Interviewer: The target is an archaeal Lrp/AsnC family transcriptional regulator: MPSAVILMNSEIGKESEILDVISRYDEVDRAYLLYGVYDILAEITTGSMDDLEEIITRKIRMIPGVRSTLTLIVSKRSK

The starting nanobody, numbered sequentially along its chain, is: EVQLVESGGGVVQPGGSLRLSCVASRIDVSIYLMAWYRQTPGNQRDWLATIDSGGGTLYADSVKGRFTVSRDNAKNTVYLQMNSLRPEDTALYYCRDFDNGYWGQGTLVTVSS

Folding the sequences together gives this model.
């Protein structure tokens, strides 16, 4: 099953709203507000690459306030 | 302003090989999840392979073991090495910046005897 880490930048003031929305998705295992270059990190697991594309392009990027995403495919997870 | 330009398509016999190139401008392929898709007439685009900034790759079952995605960061270029080509691999092949949603124009691959 594909697993990914998604880093996001947010419009100022939208960070908590974005976190709340993405936390409702079943595909999202965990999400974090961050300090630094990126504002939000989400850990995502899907049943297929098509499902991963759908959640990123059709759901996450469509949330008001999401300016950009950067996606990393998980090679190995310790736990 | 962002451009993804695919090249390397052509006519090849079954069992042959081709390497496709995707040269990007105004976007750094080393940062984003880059992907290859293909499309036959009347059908939706099918995902084939991805490569992320760390060199992590993922392949569709239909091409696993035959196709290899790679990247040359110095040339801002993503490659798709296609081996053991079959007639059903005939399609228009697209490069995509998965994170930013950009598509290239496509390069045609025809596999015929």
């Amino acid at each position: 099953m594909p697993s990914a880490v998604i880093l996001m930048n947010s419009e100022i003031g939208k960070e908590s709203e974005i976190l709340d929305v993405i936390s409702r998705y079943d595909e999202v295992d965990r999400a974090y507000l961050l300090y630094g270059v990126y504002d939000i990190l989400a850990e995502i697991t899907t049943g297929s690459m098509d499902d991963l594309e759908e959640i990123i392009t059709r759901k996450i990027r469509m949330i008001p306030g999401v300016r950009s995403t950067l996606t990393l495919i998980v090679s190995k997870r310790s736990k | 302003e962002v451009q993804l330009v695919e090249s390397g398509g052509g006519v090849v016999q079954p069992g042959g090989s081709l390497r496709l190139s995707c040269v990007a401008s105004r976007i750094d392929v080393s940062i984003y999840l880059m992907a290859w898709y293909r499309q036959t007439p009347g059908n939706q685009r099918d995902w084939l392979a991805t490569i992320d900034s760390g060199g992590g790759t993922l392949y569709a079952d239909s091409v696993k073991g035959r196709f290899t995605v790679s990247r040359d960061n110095a040339k801002n270029t993503v490659y798709l090495q296609m081996n053991s080509l079959r007639p059903e691999d005939t399609a228009l092949y697209y490069c995509r910046d998965f994170d930013n949603g950009y598509w290239g124009q496509g390069t045609l691959v025809t596999v015929s005897s």

All structures and binding effects here are predicted by computation rather than measured.

The first step is p.Asp99Tyr in the binder. Does it favour or disfavour binding?

Designer: Asp99, in CDR3, lies against target Thr69, Leu70 and Thr71, hydrogen-bonding to both threonines and, through its backbone, to Arg61. Tyrosine is predicted to disfavour binding, so the starting design remains our template, the best so far. No reliable pose emerges; the ring may be too bulky for this polar network.

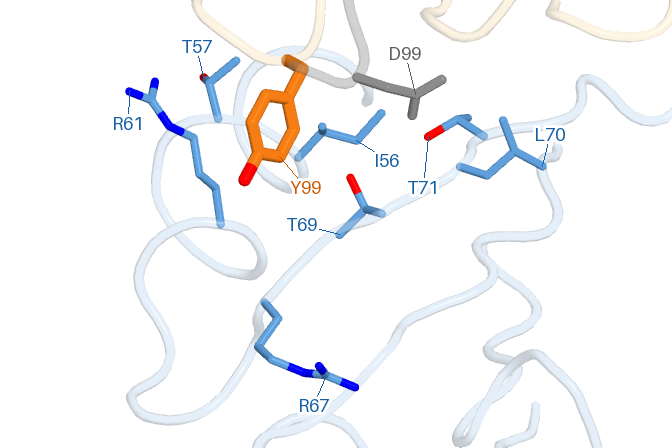
The p.Asp99Tyr substitution, with the old side chain gray, the new one orange, and target residues including Arg61, Thr69 and Thr71 blue. Here and below, any dashes link polar atoms that lie close in one sampled model; only those that persist from model to model count as bonds in the text.

Interviewer: With p.Leu33Met, is binding increased, decreased or unchanged?

Designer: Leu33, in CDR1, rests on target Thr71 and Ile73. Predicted binding is about unchanged, and the template stays. Methionine reaches the same partners, plausibly as a similarly sized hydrophobic residue.

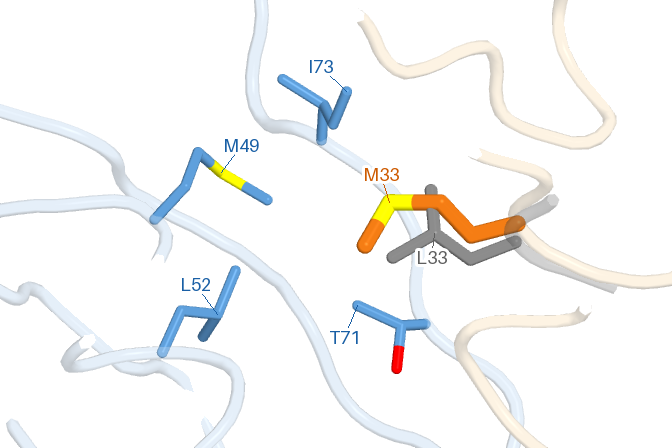
The p.Leu33Met substitution beside target Thr71 and Ile73.

Interviewer: Is p.Tyr59Met affinity-enhancing, affinity-reducing or neutral?

Designer: Tyr59, in CDR2, has no stable target contact. The variant is predicted to be neutral and is not kept. Its pose is uncertain, which limits interpretation.

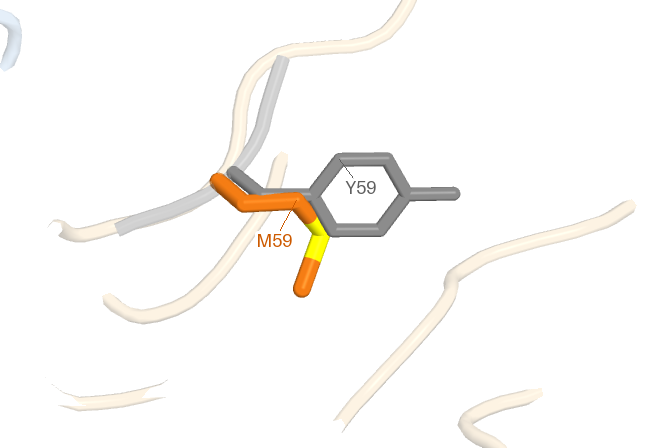
The p.Tyr59Met substitution, with no target residue close enough to draw.

Interviewer: Does p.Asn100Gly favour or disfavour binding?

Designer: Asn100, in CDR3, only grazes target Arg61. In the prediction it does neither, so asparagine stays. Glycine grazes Arg61 too. Binder Tyr32 gains contact with target Leu70, while binder Asp52 loses its contact with Leu72 and its hydrogen bond to the Ile73 backbone, changes that may cancel.

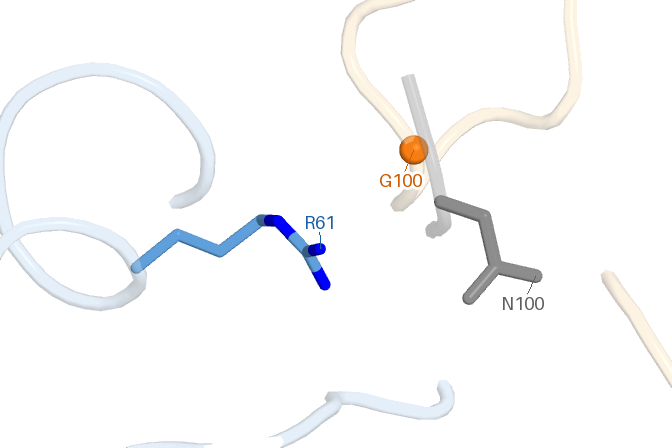
The p.Asn100Gly substitution near target Arg61.

Interviewer: How does binding change with p.Thr50Asn?

Designer: Thr50, in CDR2, sits against target Met49. Computed binding is essentially unchanged, and the template holds. Asparagine just brushes Met49 and Ile73, suggesting that threonine's packing brings little net benefit.

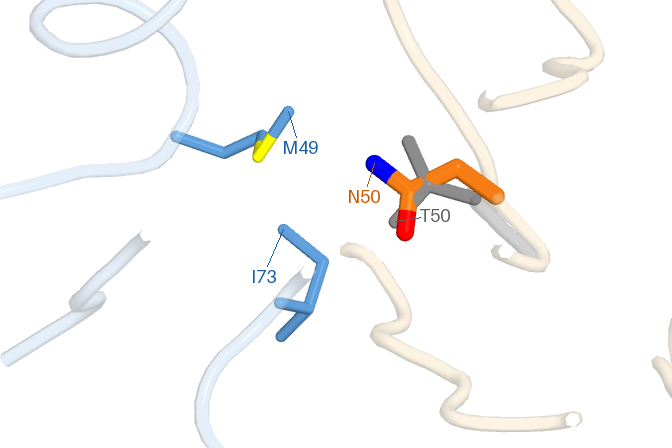
The p.Thr50Asn substitution beside target Met49 and Ile73.

Interviewer: How would you classify p.Asp99Glu?

Designer: Asp99 hydrogen-bonds to the target strand at Thr69 and Thr71. The variant is neutral for predicted affinity and is set aside. Glutamate still bonds to both threonines, probably because it retains the carboxylate. The bonds from its own backbone disappear, as does the one from binder Tyr37 to target Glu53.

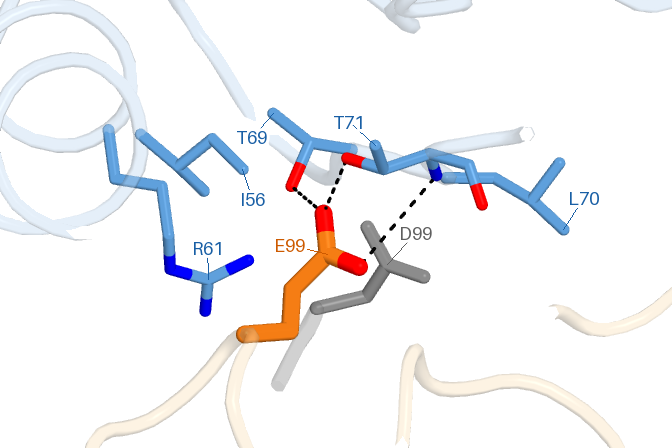
The p.Asp99Glu substitution beside target Thr69, Leu70 and Thr71.

Interviewer: Is p.Leu33Pro favourable or unfavourable?

Designer: Leu33 contacts target Thr71 and Ile73. Proline is predicted to be neither, so leucine stays. Its ring keeps both contacts, and shifts elsewhere may balance. Binder Tyr32 meets target Leu70 and the binder's Asn100 backbone bonds to Arg61, while binder Tyr37 and Asp52 lose their hydrogen bonds, and Asp52 leaves target Leu72.

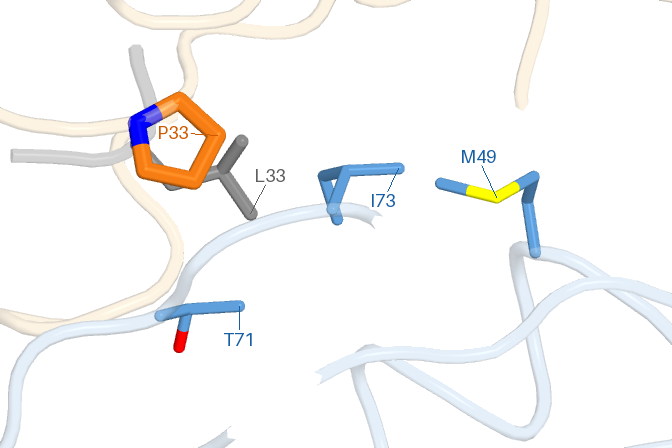
The p.Leu33Pro substitution beside target Met49, Thr71 and Ile73.

Interviewer: Does p.Leu33Val increase or decrease binding?

Designer: It replaces the same leucine on target Thr71 and Ile73. Predicted binding decreases, and the template stays. There is no dependable pose. Since proline is tolerated, short reach alone is an unlikely cause; valine's branching next to the backbone may fit poorly.

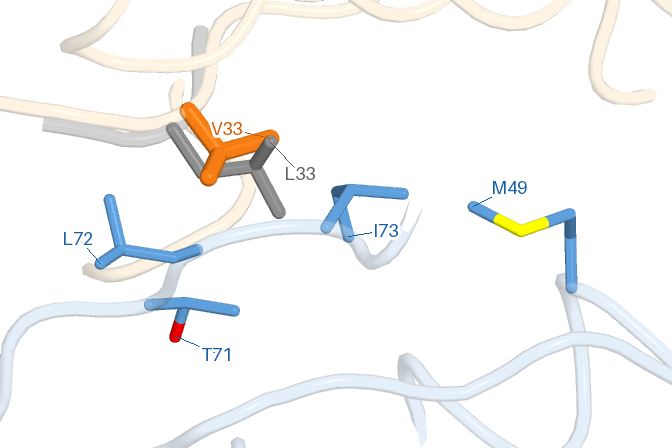
The p.Leu33Val substitution near target Thr71, Leu72 and Ile73.

Interviewer: Where does p.Arg96Gln fall on affinity?

Designer: Arg96, in CDR3, forms a salt bridge with target Glu53. The variant is modelled as neutral and is not adopted. Glutamine only skims target Arg61, binder Asp99 loses its backbone bond to that arginine, and binder Leu58 gains contact with target Met49. Either the bridge contributes little or the new packing compensates.

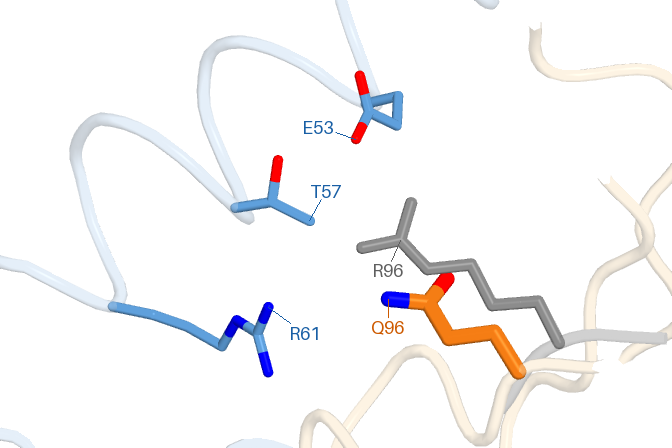
The p.Arg96Gln substitution near target Glu53, Thr57 and Arg61.

Interviewer: Does p.Thr50Gly favour or disfavour binding?

Designer: Thr50 leans on target Met49. Glycine is predicted to favour binding strongly, and this variant becomes the template. Gly50 has no lasting target contact, but binder Phe98 trades target Met49 for Thr57. Removing the side chain may let the surfaces settle together, although the contacts alone do not explain so large a gain.

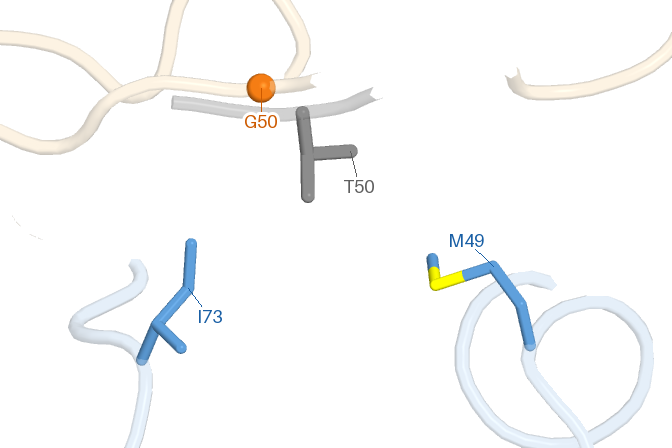
The p.Thr50Gly substitution beside target Met49 and Ile73.

Interviewer: On that template, what does p.Gly50Arg do to binding?

Designer: Gly50 has no side chain to touch the target. Predicted binding is greatly decreased, so glycine stays. Arginine yields no trustworthy pose; a long, charged side chain probably crowds a space better left open.

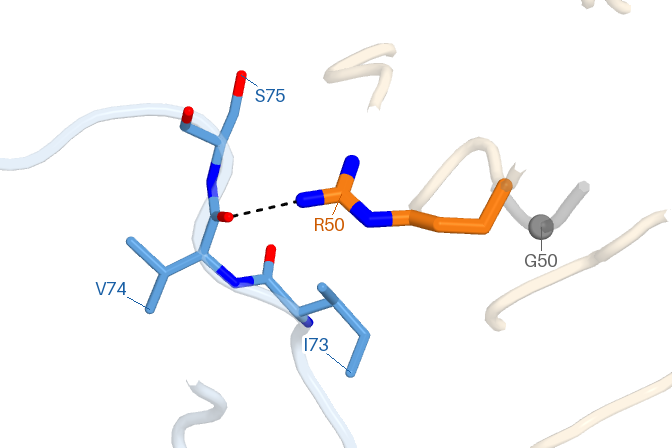
The p.Gly50Arg substitution near target Ile73, Val74 and Ser75.

Interviewer: Is p.Asp99Gln affinity-enhancing, affinity-reducing or neutral?

Designer: Here Asp99 lies along target Thr69, Leu70 and Thr71, bonding to Thr71's side chain and backbone. The variant is predicted to be strongly affinity-reducing and is dropped. Its pose is unresolved. Similarly sized glutamate is tolerated on the earlier template, which suggests that the carboxylate matters more than length.

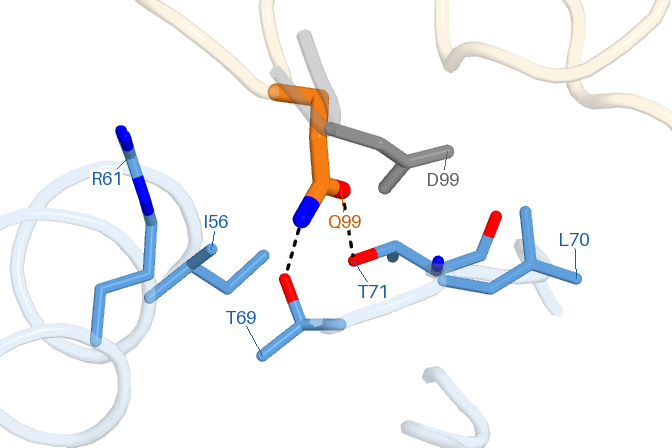
The p.Asp99Gln substitution beside target Arg61, Thr69 and Thr71.

Interviewer: Does p.Leu33Tyr work for or against binding?

Designer: Leu33 still rests on target Thr71 and Ile73. Tyrosine strongly disfavours computed binding, and the template holds. The binder cannot be placed with confidence, but the large, rigid ring may not fit where flexible methionine does.

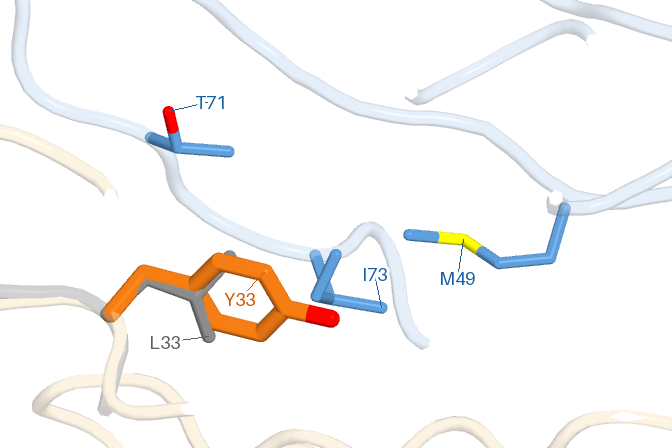
The p.Leu33Tyr substitution beside target Met49, Thr71 and Ile73.

Interviewer: With p.Asp28Ile, is binding increased, decreased or unchanged?

Designer: Asp28, in CDR1, makes no persistent target contact. Predicted binding is sharply decreased, so aspartate stays. Isoleucine makes none either, leaving the result unexplained by contacts. An effect on loop shape is one possibility.

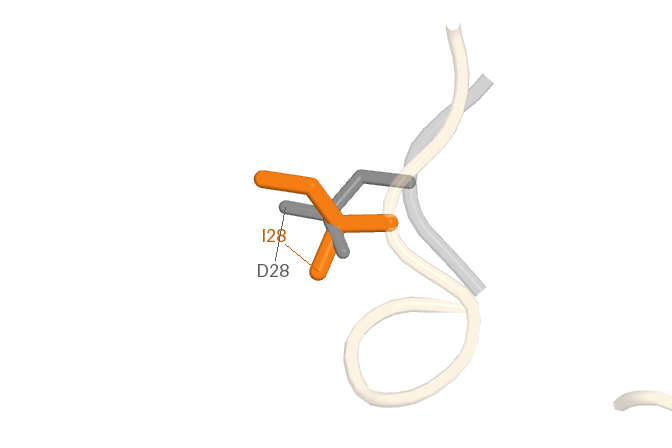
The p.Asp28Ile substitution, with no target residue close enough to draw.

Interviewer: How would you classify p.Phe98Met?

Designer: Phe98, in CDR3, lies against target helix residues Glu53, Ile56 and Thr57, and its backbone bonds to Arg61. The variant is predicted to be affinity-enhancing and becomes the template. Methionine keeps only Glu53 and Thr57, but binder Trp47 gains target Leu52 and Glu53, and binder Arg96 gains Thr57. A slimmer, flexible side chain may let its neighbours approach the helix.

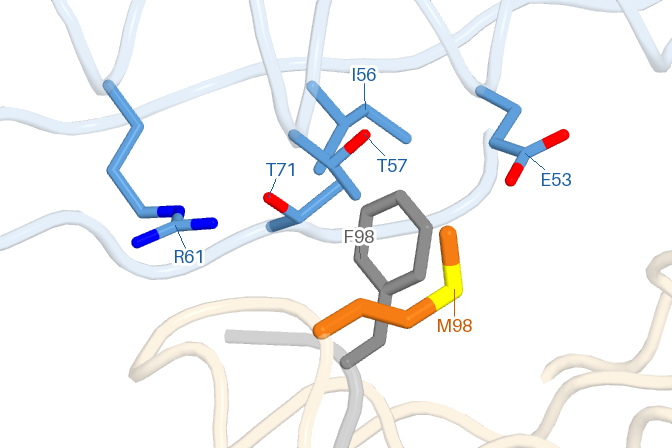
The p.Phe98Met substitution beside target Glu53, Ile56, Thr57 and Arg61.

Interviewer: Does p.Leu33Ile favour or disfavour binding?

Designer: Leu33 again touches target Thr71 and Ile73. Isoleucine is predicted to disfavour binding strongly and is not kept. No convincing pose emerges. It has leucine's size but branches next to the backbone like valine, pointing to shape as the likely problem.

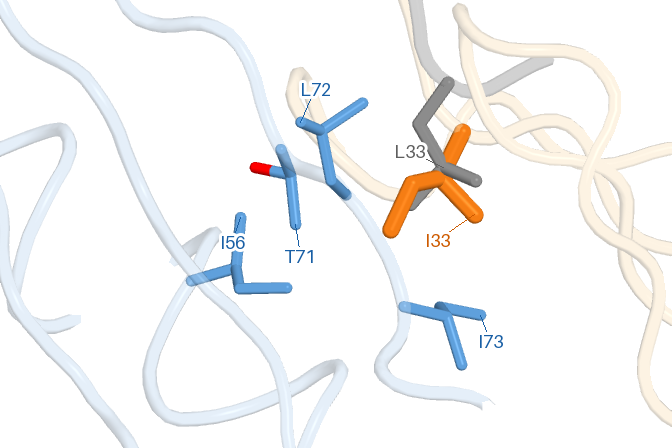
The p.Leu33Ile substitution near target Thr71, Leu72 and Ile73.

Interviewer: How does binding change with p.Leu58Phe?

Designer: Leu58, in CDR2, nestles against target Met49 and Ile73. Modelled binding is greatly decreased, so leucine stays. Phenylalanine keeps both contacts, but binder Trp47 loses target Leu52, and binder Arg96 loses its salt bridge to Glu53. The larger ring may nudge the binder away from the helix.

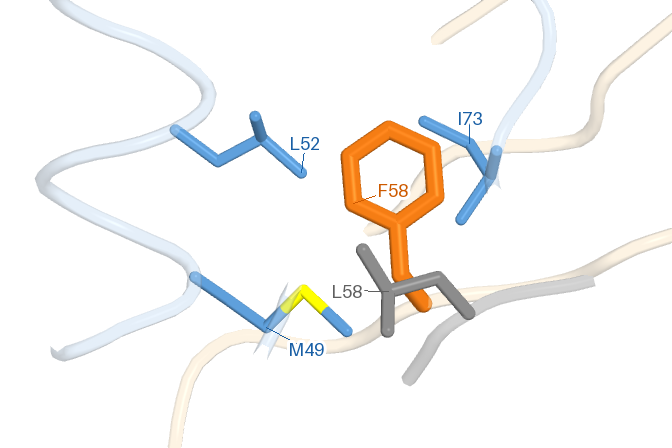
The p.Leu58Phe substitution beside target Met49, Leu52 and Ile73.

Interviewer: Which design is best overall?

Designer: The template carrying p.Thr50Gly/p.Phe98Met has a confidently modelled interface and is predicted to bind far better than the start. Its sequence is: EVQLVESGGGVVQPGGSLRLSCVASRIDVSIYLMAWYRQTPGNQRDWLAGIDSGGGTLYADSVKGRFTVSRDNAKNTVYLQMNSLRPEDTALYYCRDMDNGYWGQGTLVTVSS

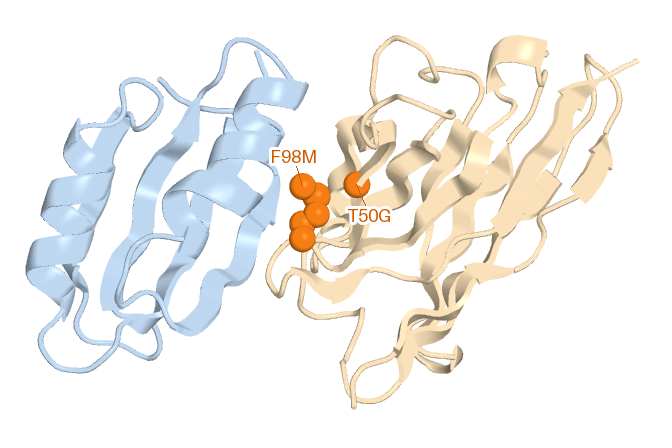
The whole final complex, with the target pale blue, the binder pale orange and the p.Thr50Gly/p.Phe98Met positions as orange spheres.

Interviewer: What does this target want from a binder?

Designer: The predictions favour covering both its strand and its helix. Along the strand, they favour a carboxylate at binder position 99 for target Thr69 and Thr71, and leucine at 33 against Thr71 and Ile73, with methionine or proline tolerated on the starting design. Binder Asp52 bonds to the Ile73 backbone, and binder Leu58 spans Ile73 and Met49.

At the helix, they favour flexible methionine at binder position 98, with glycine at 50 apparently making room. Binder Tyr37, Trp47 and Arg96 gather around target Glu53, though the salt bridge is dispensable on the starting design. The roles of Tyr37, Trp47 and Asp52 rest on contacts alone.

In the binder, the predictions argue against valine, isoleucine or tyrosine at 33, tyrosine or glutamine at 99, arginine at 50, phenylalanine at 58 and isoleucine at 28. Both predicted gains come from reducing bulk, which suggests that room to settle matters more here than larger side chains.